# Side-chain choices for a nanobody against a DUF3077 protein

The target is a DUF3077 domain-containing protein from Pseudomonas.

Target sequence: MNNHDKAVHMIETEIATIPTTQFPVMAGSVCRMAVFLAHRLDAIVSTERDEYLKRIRALEMTRYVELLKGEAA

Starting nanobody, numbered sequentially along the chain: EVQLVESGGGLVQPGRSLTLSCAASGFTFRVWVMGWYRQAPGKQRELVAAISHLGTKYADSVKGRFTISRDNAKNSIYLQMNSLRPEDTALYYCARLLGFGKDDGADYWGQGTQVTVSS

Folding the sequences together gives this model.
């Protein structure tokens, strides 16, 4: 598995935690760290980084709002 | 501009097979979760299948009959639909998903391709 595939796997693994976490801000921060590290190591390019950050922001906000409304699972 | 263009729908008899295709453009395809939704008349749109680097996910009603796949080189996903039933009749949408978890919400989908299963 090349470095790009390894980075994508790690990032997706962390992103998958966001929809069910009780700590969305922390989960989002872990995801962003994984994305920035992958980019700094040249495992992903800047356009991929920016699109991952978009996904993370949307998922984090959605989960945060769910918890505020008492819809947590 | 994000575009998702579905194709491959049609009228088929029960028990037959059909393959749907979706061509994507305007974004970095390989970093996104992709999936298929369907909407029957008078019903809410439901997730049929999703695919990411981590694997695949299917609605219970289609497990064992439908297979999602992707080709990152062609920026495309596919839905192989076997053993089709009249209940599978719906407008099928290709979708870009934010995640692969409990809430799989889509942020873009296409115009849809009609699948009709009837005698």
């Amino acid at each position: 598995m090349n470095n790009h595939d390894k980075a994508v796997h790690m990032i997706e693994t962390e992103i998958a935690t966001i929809p069910t976490t009780q700590f969305p801000v922390m989960a989002g921060s872990v995801c962003r760290m994984a994305v920035f590290l992958a980019h700094r190591l040249d495992a992903i390019v800047s356009t991929e980084r920016d699109e991952y950050l978009k996904r993370i922001r949307a998922l984090e906000m959605t989960r945060y709002v769910e918890l505020l409304k008492g819809e947590a699972a | 501009e994000v575009q998702l263009v579905e194709s491959g729908g049609g009228l088929v008899q029960p028990g037959r097979s059909l393959t749907l295709s979706c061509a994507a453009s305007g974004f970095t395809f390989r970093v996104w979760v992709m999936g298929w939704y369907r909407q029957a008349p008078g019903k809410q749109r439901e997730l049929v299948a999703a695919i990411s680097h981590l694997g695949t996910k299917y609605a219970d009603s289609v497990k064992g009959r439908f297979t999602i796949s992707r080709d990152n080189a062609k920026n495309s996903i596919y839905l192989q639909m076997n053993s089709l039933r009249p209940e599978d009749t719906a407008l099928y949408y290709c979708a870009r998903l934010l995640g692969f978890g409990k809430d799989d919400g889509a942020d873009y989908w296409g115009q849809g391709t009609q699948v009709t299963v009837s005698s």

All structures and changes in binding described here are computed predictions, with no measurement to confirm them.

## 1. What does G99D do in CDR3?

The binder's Gly99 only grazes the target's Arg55 and Leu59. With aspartate there, the design ranks higher and becomes the template, the design on which further replacements are made.

Asp99 rests against target Pro19, while binder Trp32 loses target Lys54 and binder His53 loses target Asp5. The new side chain may help by filling space and restraining a loop that glycine leaves flexible.

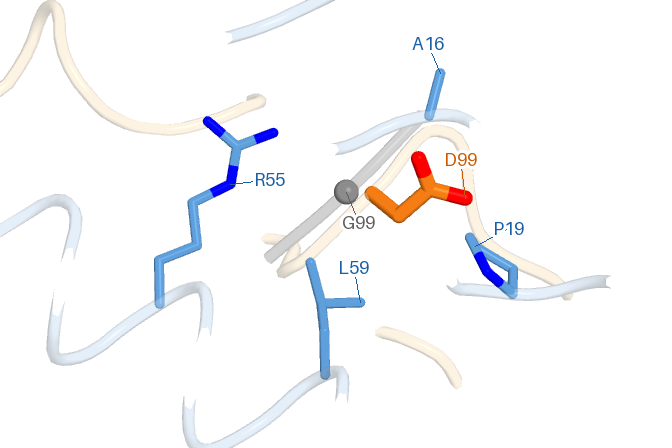
G99D, with the old residue in gray, the new one in orange, and target Ala16, Pro19, Arg55 and Leu59 in blue. Only one of the repeated predictions is pictured each time, with dashes for its possible hydrogen bonds; the description keeps to bonds found in a majority of the models.

## 2. Does the type of positive charge matter in R30K?

Arg30, in the binder's CDR1, forms a salt bridge with target Glu48. Lysine is predicted to be tolerated, ranking about the same, and the template keeps arginine.

Lys30 preserves the bridge and lies against Glu48, which suggests that either positive group can do this job.

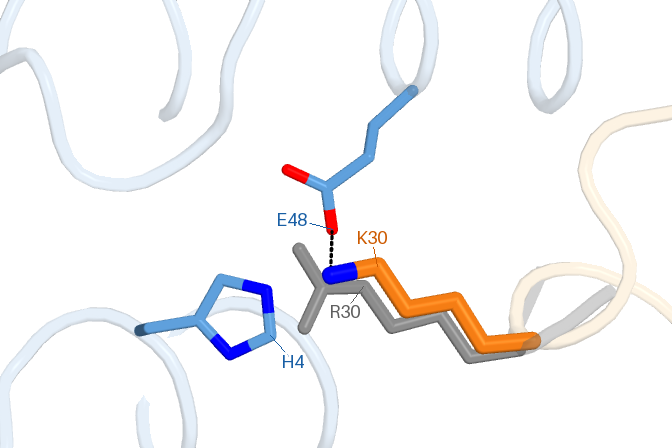
R30K beside target His4 and Glu48.

## 3. How does CDR2 respond to L54Q?

The binder's Leu54 lies against His9 and Glu12 on a target helix. Polar glutamine leaves the ranking essentially level, so the template is unchanged.

Gln54 holds on to Glu12 but gives up His9. That contact with the histidine is apparently dispensable.

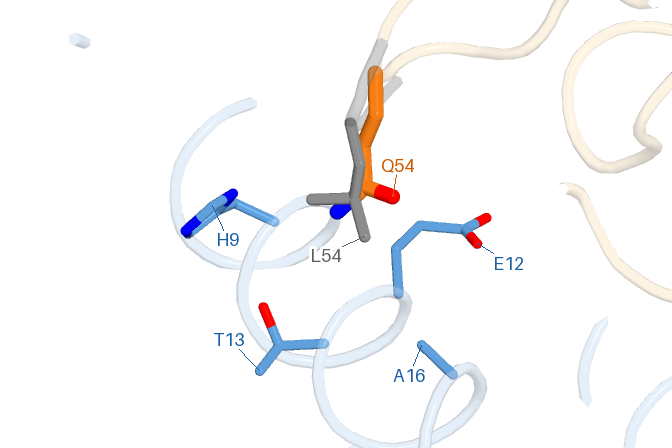
L54Q with target His9, Glu12, Thr13 and Ala16.

## 4. What comes of the added charge in V31K?

Val31 of CDR1 nestles among the target's Glu48, Glu51 and Tyr52, and its backbone hydrogen-bonds to target Arg55. The lysine variant is a far poorer predicted binder and is set aside.

No reliable bound arrangement emerges. Nearby glutamates might seem inviting to lysine, but its long chain probably cannot fit the space valine occupies.

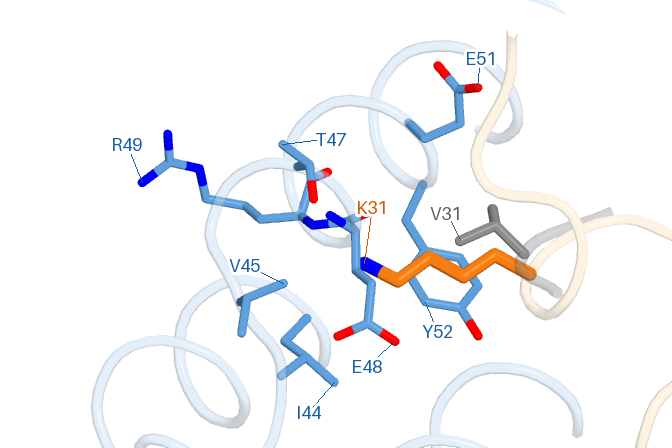
V31K laid onto the earlier design's pose, with target residues including Glu48, Glu51 and Tyr52.

## 5. What happens when D99R reverses a charge?

In the template, binder Asp99 touches target Pro19. Arginine ranks lower, and aspartate stays.

Arg99 keeps the Pro19 contact, meets target Leu59 and forms a salt bridge with target Glu66. These additions do not explain the decline: a busier interface need not be a better one.

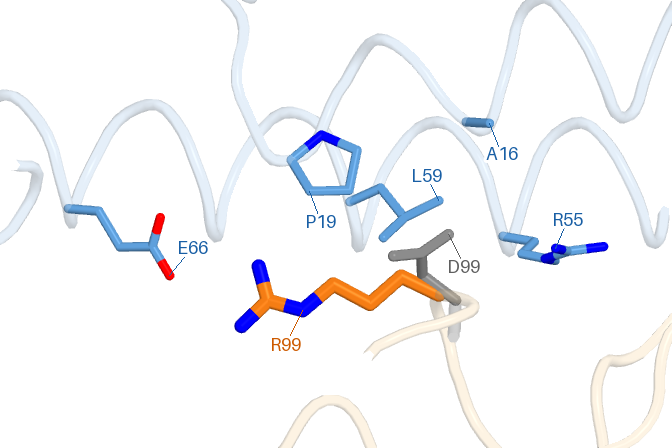
D99R among target Pro19, Arg55, Leu59 and Glu66.

## 6. How does an acid fare in V31D?

This round puts a short, negative side chain where binder Val31 meets target Glu48, Glu51 and Tyr52. The replacement is predicted to be severely damaging and is dropped.

The variant cannot be placed on the target with confidence. Repulsion from the glutamates and the cost of burying a charge are both plausible causes.

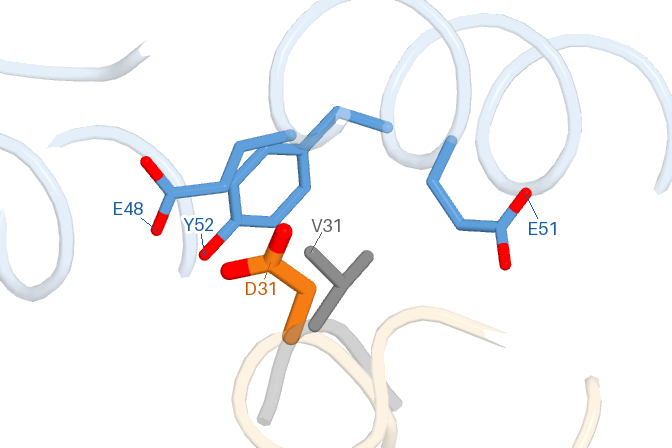
V31D facing target Glu48, Glu51 and Tyr52.

## 7. What follows when K102V removes a charge?

Lys102, in the binder's CDR3, makes only glancing contact with target Pro19 and Glu66. The valine design is superior by the score and takes over as the template.

Val102 now sits against Pro19, a nonpolar surface suited to a compact hydrophobic group. Binder Asp99 leaves that proline and forms a salt bridge with target Arg55, although it also nears the like charge of target Glu12. Binder Leu98 stops packing against Arg55. The gain may come from valine's contact, the rearranged loop or both.

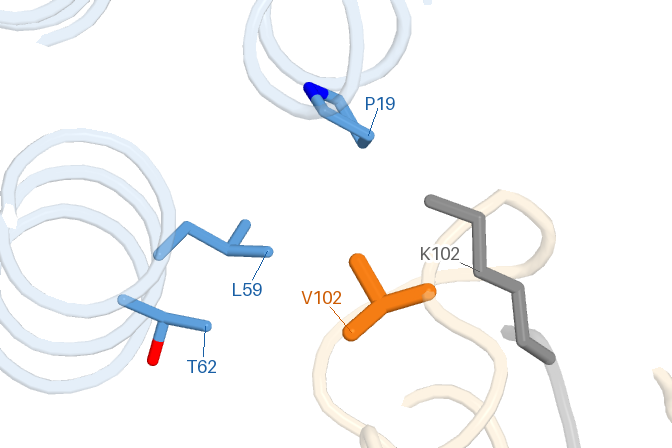
K102V with the old binder laid onto the new pose, near target Pro19, Leu59 and Thr62.

## 8. Does the choice of ring matter in W32Y?

Trp32 of CDR1 hydrogen-bonds to target Glu51 and leans on both that residue and target Arg55. Tyrosine ranks far lower, so tryptophan remains.

The modelled complex is too uncertain to read. Tyrosine is also aromatic and can donate a hydrogen bond, but it likely cannot match the indole's breadth and geometry.

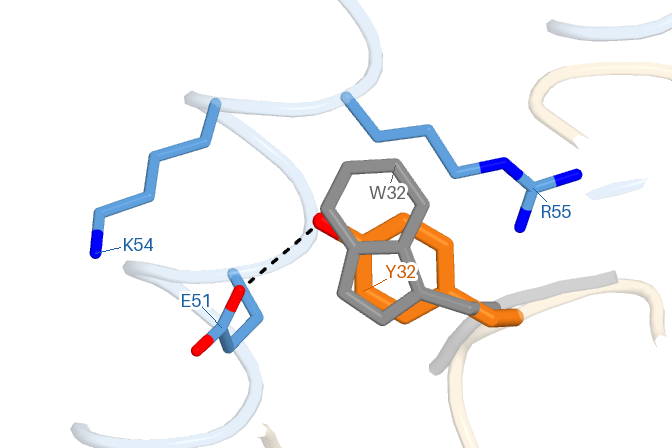
W32Y alongside target Glu51, Lys54 and Arg55.

## 9. How does the loop take D99P?

Binder Asp99 now pairs with target Arg55, touches target Leu59 and lies near target Glu12. Proline makes a much poorer predicted binder and is not kept.

There is no dependable pose to inspect. Proline cannot form the salt bridge, and its ring may also force an unsuitable bend on CDR3.

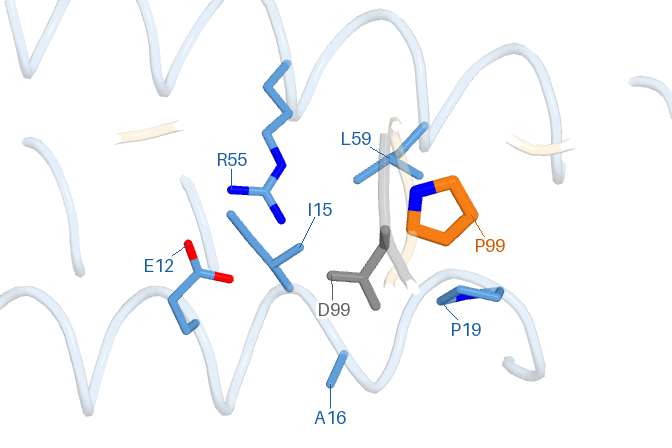
D99P with target Glu12, Pro19, Arg55 and Leu59.

## 10. Does L97I matter away from the contact surface?

The binder's Leu97, in CDR3, has no consistent contact with the target. Its isomer isoleucine is inferior by the score, and the template stands.

Ile97 makes no steady contact either, but target Arg55 loses its hydrogen bond to the backbone of binder Leu98 and its bridge to binder Asp99, which returns to target Pro19. Branching closer to the backbone seems to shift the neighbors that do touch the target.

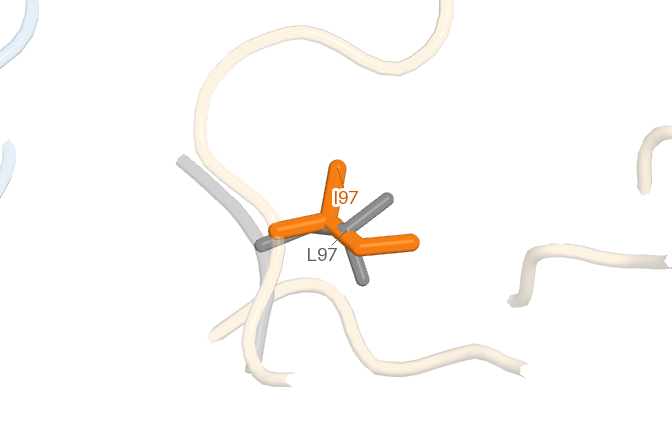
L97I, with no target residue close enough to be drawn.

## 11. What is the effect of V33K?

Val33 in CDR1 just brushes target Arg55. Lysine is predicted to be highly damaging and goes no further.

The prediction does not settle on a trustworthy complex. A long, positive side chain could crowd or repel Arg55, or valine may be needed to support the binder's own loops.

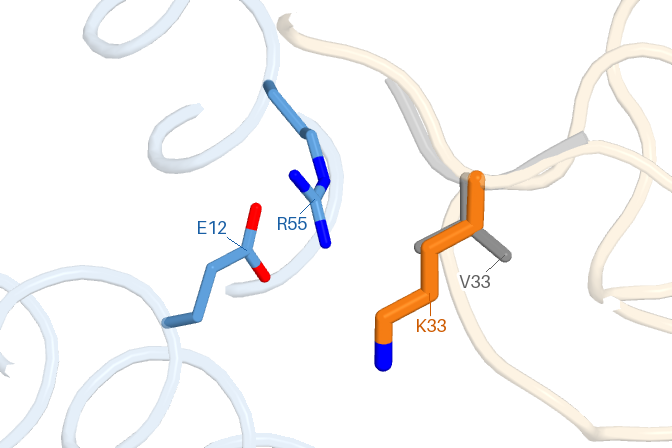
V33K near target Glu12 and Arg55.

## 12. What does extra bulk do in V31L?

Leucine preserves the hydrophobic character of binder Val31, which sits against target Glu48, Glu51 and Tyr52. The design ranks far lower, and valine is retained.

No convincing binding mode appears. Since this replacement adds no charge, size and shape are the likely problem.

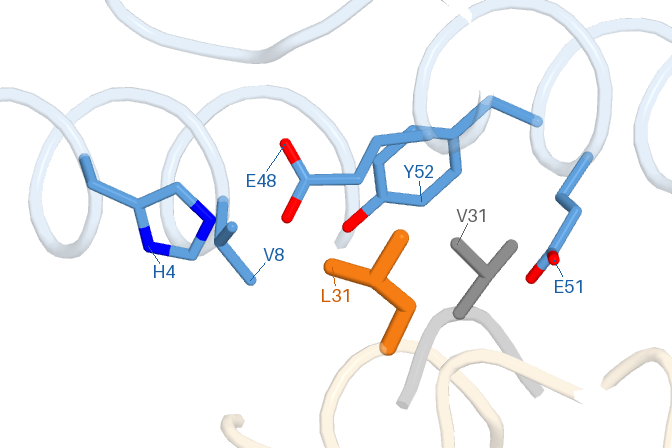
V31L amid target His4, Val8, Glu48, Glu51 and Tyr52.

## 13. What happens when D99A trims the side chain?

Alanine removes the carboxylate of binder Asp99, a residue that bridges to target Arg55 and touches target Leu59. The result is a poorer predicted binder, so the template is unaltered.

Ala99 still reaches Leu59, and binder Thr28 and Arg30 gain hydrogen bonds to target Glu51 and His4, respectively. The salt bridge appears to be worth more than these gains, even with the target's acidic Glu12 nearby.

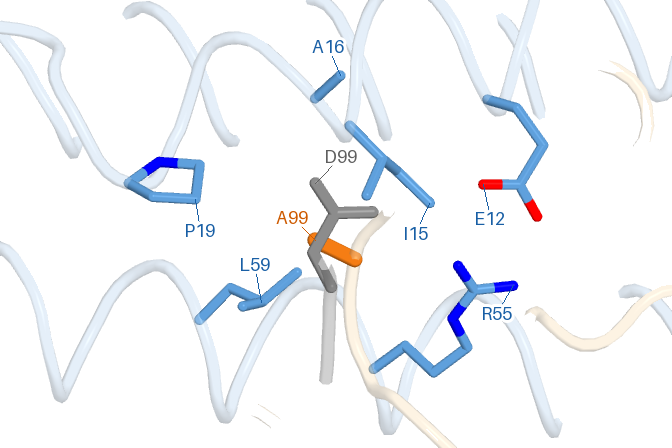
D99A beside target Glu12, Pro19, Arg55 and Leu59.

## 14. How does a long nonpolar chain do in D99M?

Here flexible, uncharged methionine replaces binder Asp99 next to target Arg55 and Leu59. It is greatly inferior by the score and is discarded.

Met99 spreads across target Ala16, Pro19 and Leu59, while binder Trp32 stops packing against target Glu51. The wider hydrophobic contact presumably cannot make up for the missing salt bridge and the disturbance in CDR1.

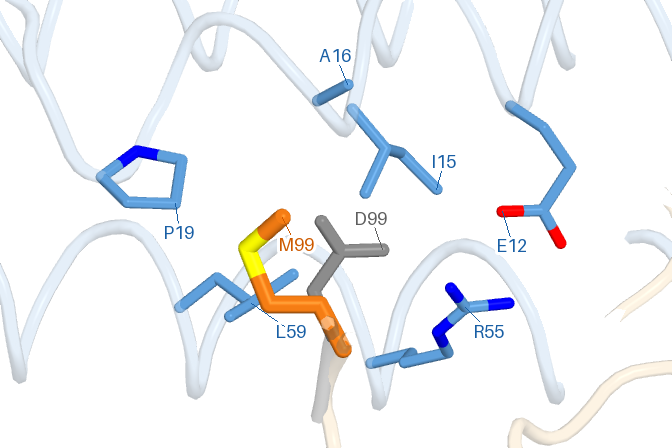
D99M with target Ala16, Pro19, Arg55 and Leu59.

## 15. What does L98P change?

Leu98 of CDR3 covers the target's Ala58 and Leu59, and its backbone hydrogen-bonds to target Arg55. Proline ranks much lower, leaving leucine in place.

Pro98 retains the hydrogen bond and Leu59 but loses Ala58. Elsewhere in the binder, Asp99 loses its salt bridge, Val102 leaves target Pro19, and Trp32 no longer rests on target Glu51. This pattern suggests a distortion that spreads beyond the replaced residue.

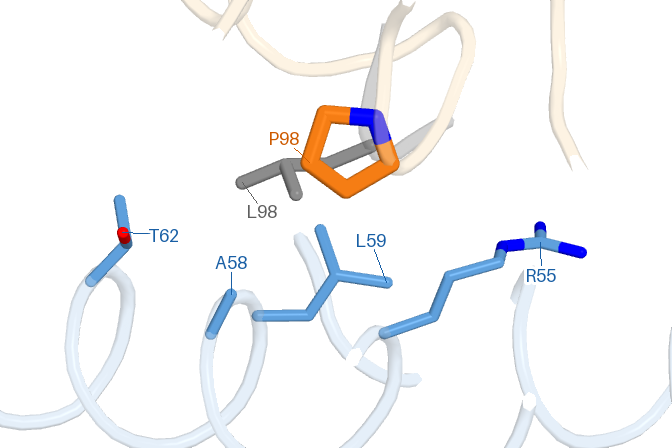
L98P against target Arg55, Ala58, Leu59 and Thr62.

## 16. How does a similar shape compare in V31T?

Threonine swaps a methyl of binder Val31 for a hydroxyl, at the spot bordered by target Glu48, Glu51 and Tyr52. The replacement is predicted to be very damaging and is not adopted.

Thr31 keeps Glu48, Tyr52 and the backbone bond to target Arg55, but loses Glu51. That seems a small change for so large a drop, and the cost of shielding a hydroxyl from water may account for the rest. Together with lysine, aspartate and leucine, it points to a site that favors a side chain both small and nonpolar.

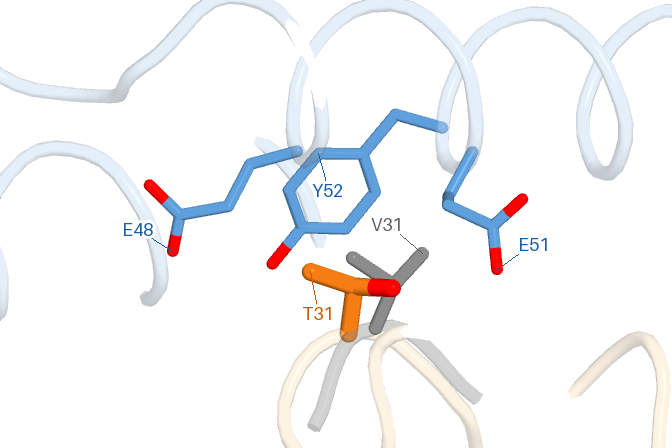
V31T next to target Glu48, Glu51 and Tyr52.

## 17. What does an aromatic ring bring in V33Y?

Binder Val33, in faint contact with target Arg55, becomes a bulky tyrosine. This is a far poorer predicted binder, and the template keeps valine.

Its placement on the target is unresolved. Neutral tyrosine and charged lysine are both larger than valine, so crowding is the simplest shared explanation.

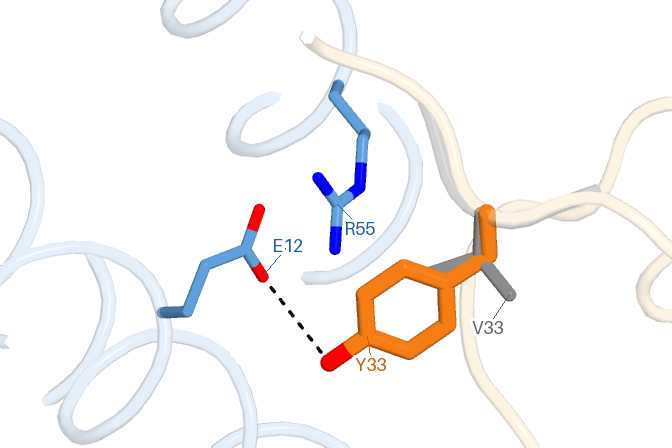
V33Y with target Glu12 and Arg55.

## 18. How does CDR3 respond to D103P?

The binder's Asp103 has no lasting contact with the target. Proline is predicted to be advantageous, and this design becomes the template.

Pro103 merely skims target Glu66, while binder His53 regains a hydrogen bond to the backbone of target Asp5. Proline may steady the loop. It also removes a negative charge that lies near Glu66 in the starting design, which could ease repulsion.

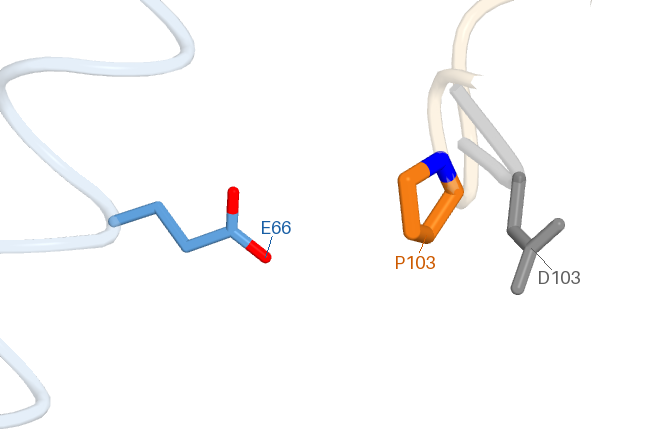
D103P near target Glu66.

## 19. What does a positive charge do in L54K?

Binder Leu54 still rests on target His9 and Glu12. Lysine ranks about equally, so the template keeps leucine.

The new lysine lies along Glu12 and hydrogen-bonds to its backbone, but binder His53 loses its contacts with target Asp5 and His9. The gains and losses plausibly cancel.

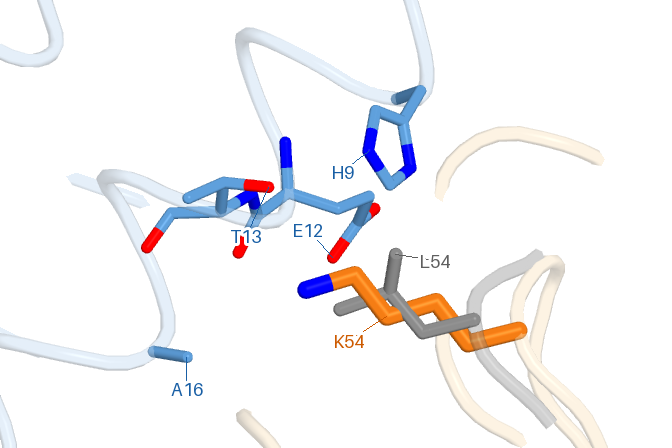
L54K beside target His9, Glu12, Thr13 and Ala16.

## What does this target want from a binder?

The best design of the series carries G99D, K102V and D103P, and it ranks far higher than the start.

Its sequence: EVQLVESGGGLVQPGRSLTLSCAASGFTFRVWVMGWYRQAPGKQRELVAAISHLGTKYADSVKGRFTISRDNAKNSIYLQMNSLRPEDTALYYCARLLDFGVPDGADYWGQGTQVTVSS

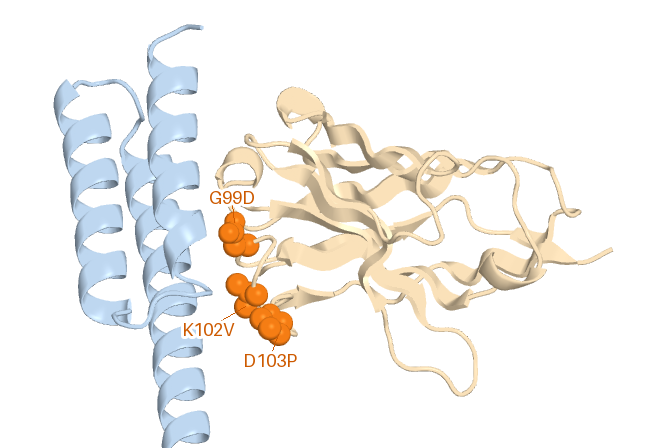
The whole final complex, with the target in pale blue, the binder in pale orange and the side chains that differ from the start as orange spheres.

The confidently predicted interface lies mostly on target helices and centers on the target's Arg55. This residue hydrogen-bonds to the backbones of binder Val31 and Leu98, lies against binder Trp32 and pairs with binder Asp99.

In CDR1, the predictions favor small, nonpolar valine at 31, against target Glu48, Glu51 and Tyr52, followed by broad tryptophan at 32 and compact valine at 33. In CDR3, they favor leucines at 97 and 98, aspartate at 99, valine at 102 to meet target Pro19, and proline at 103.

Binder positions 30 and 54 are more forgiving: both accept lysine, and 54 also accepts glutamine. Binder Thr28 and His53 add helix contacts, and binder Arg96 forms a salt bridge with target Glu51, but no replacement tests their importance.

The predictions disfavor added bulk or polarity at binder position 31, tyrosine at 32, large residues at 33, isoleucine at 97 and proline at 98 or 99. They also weigh against trading the aspartate at 99 for alanine, or for a longer side chain simply because it touches more of the target.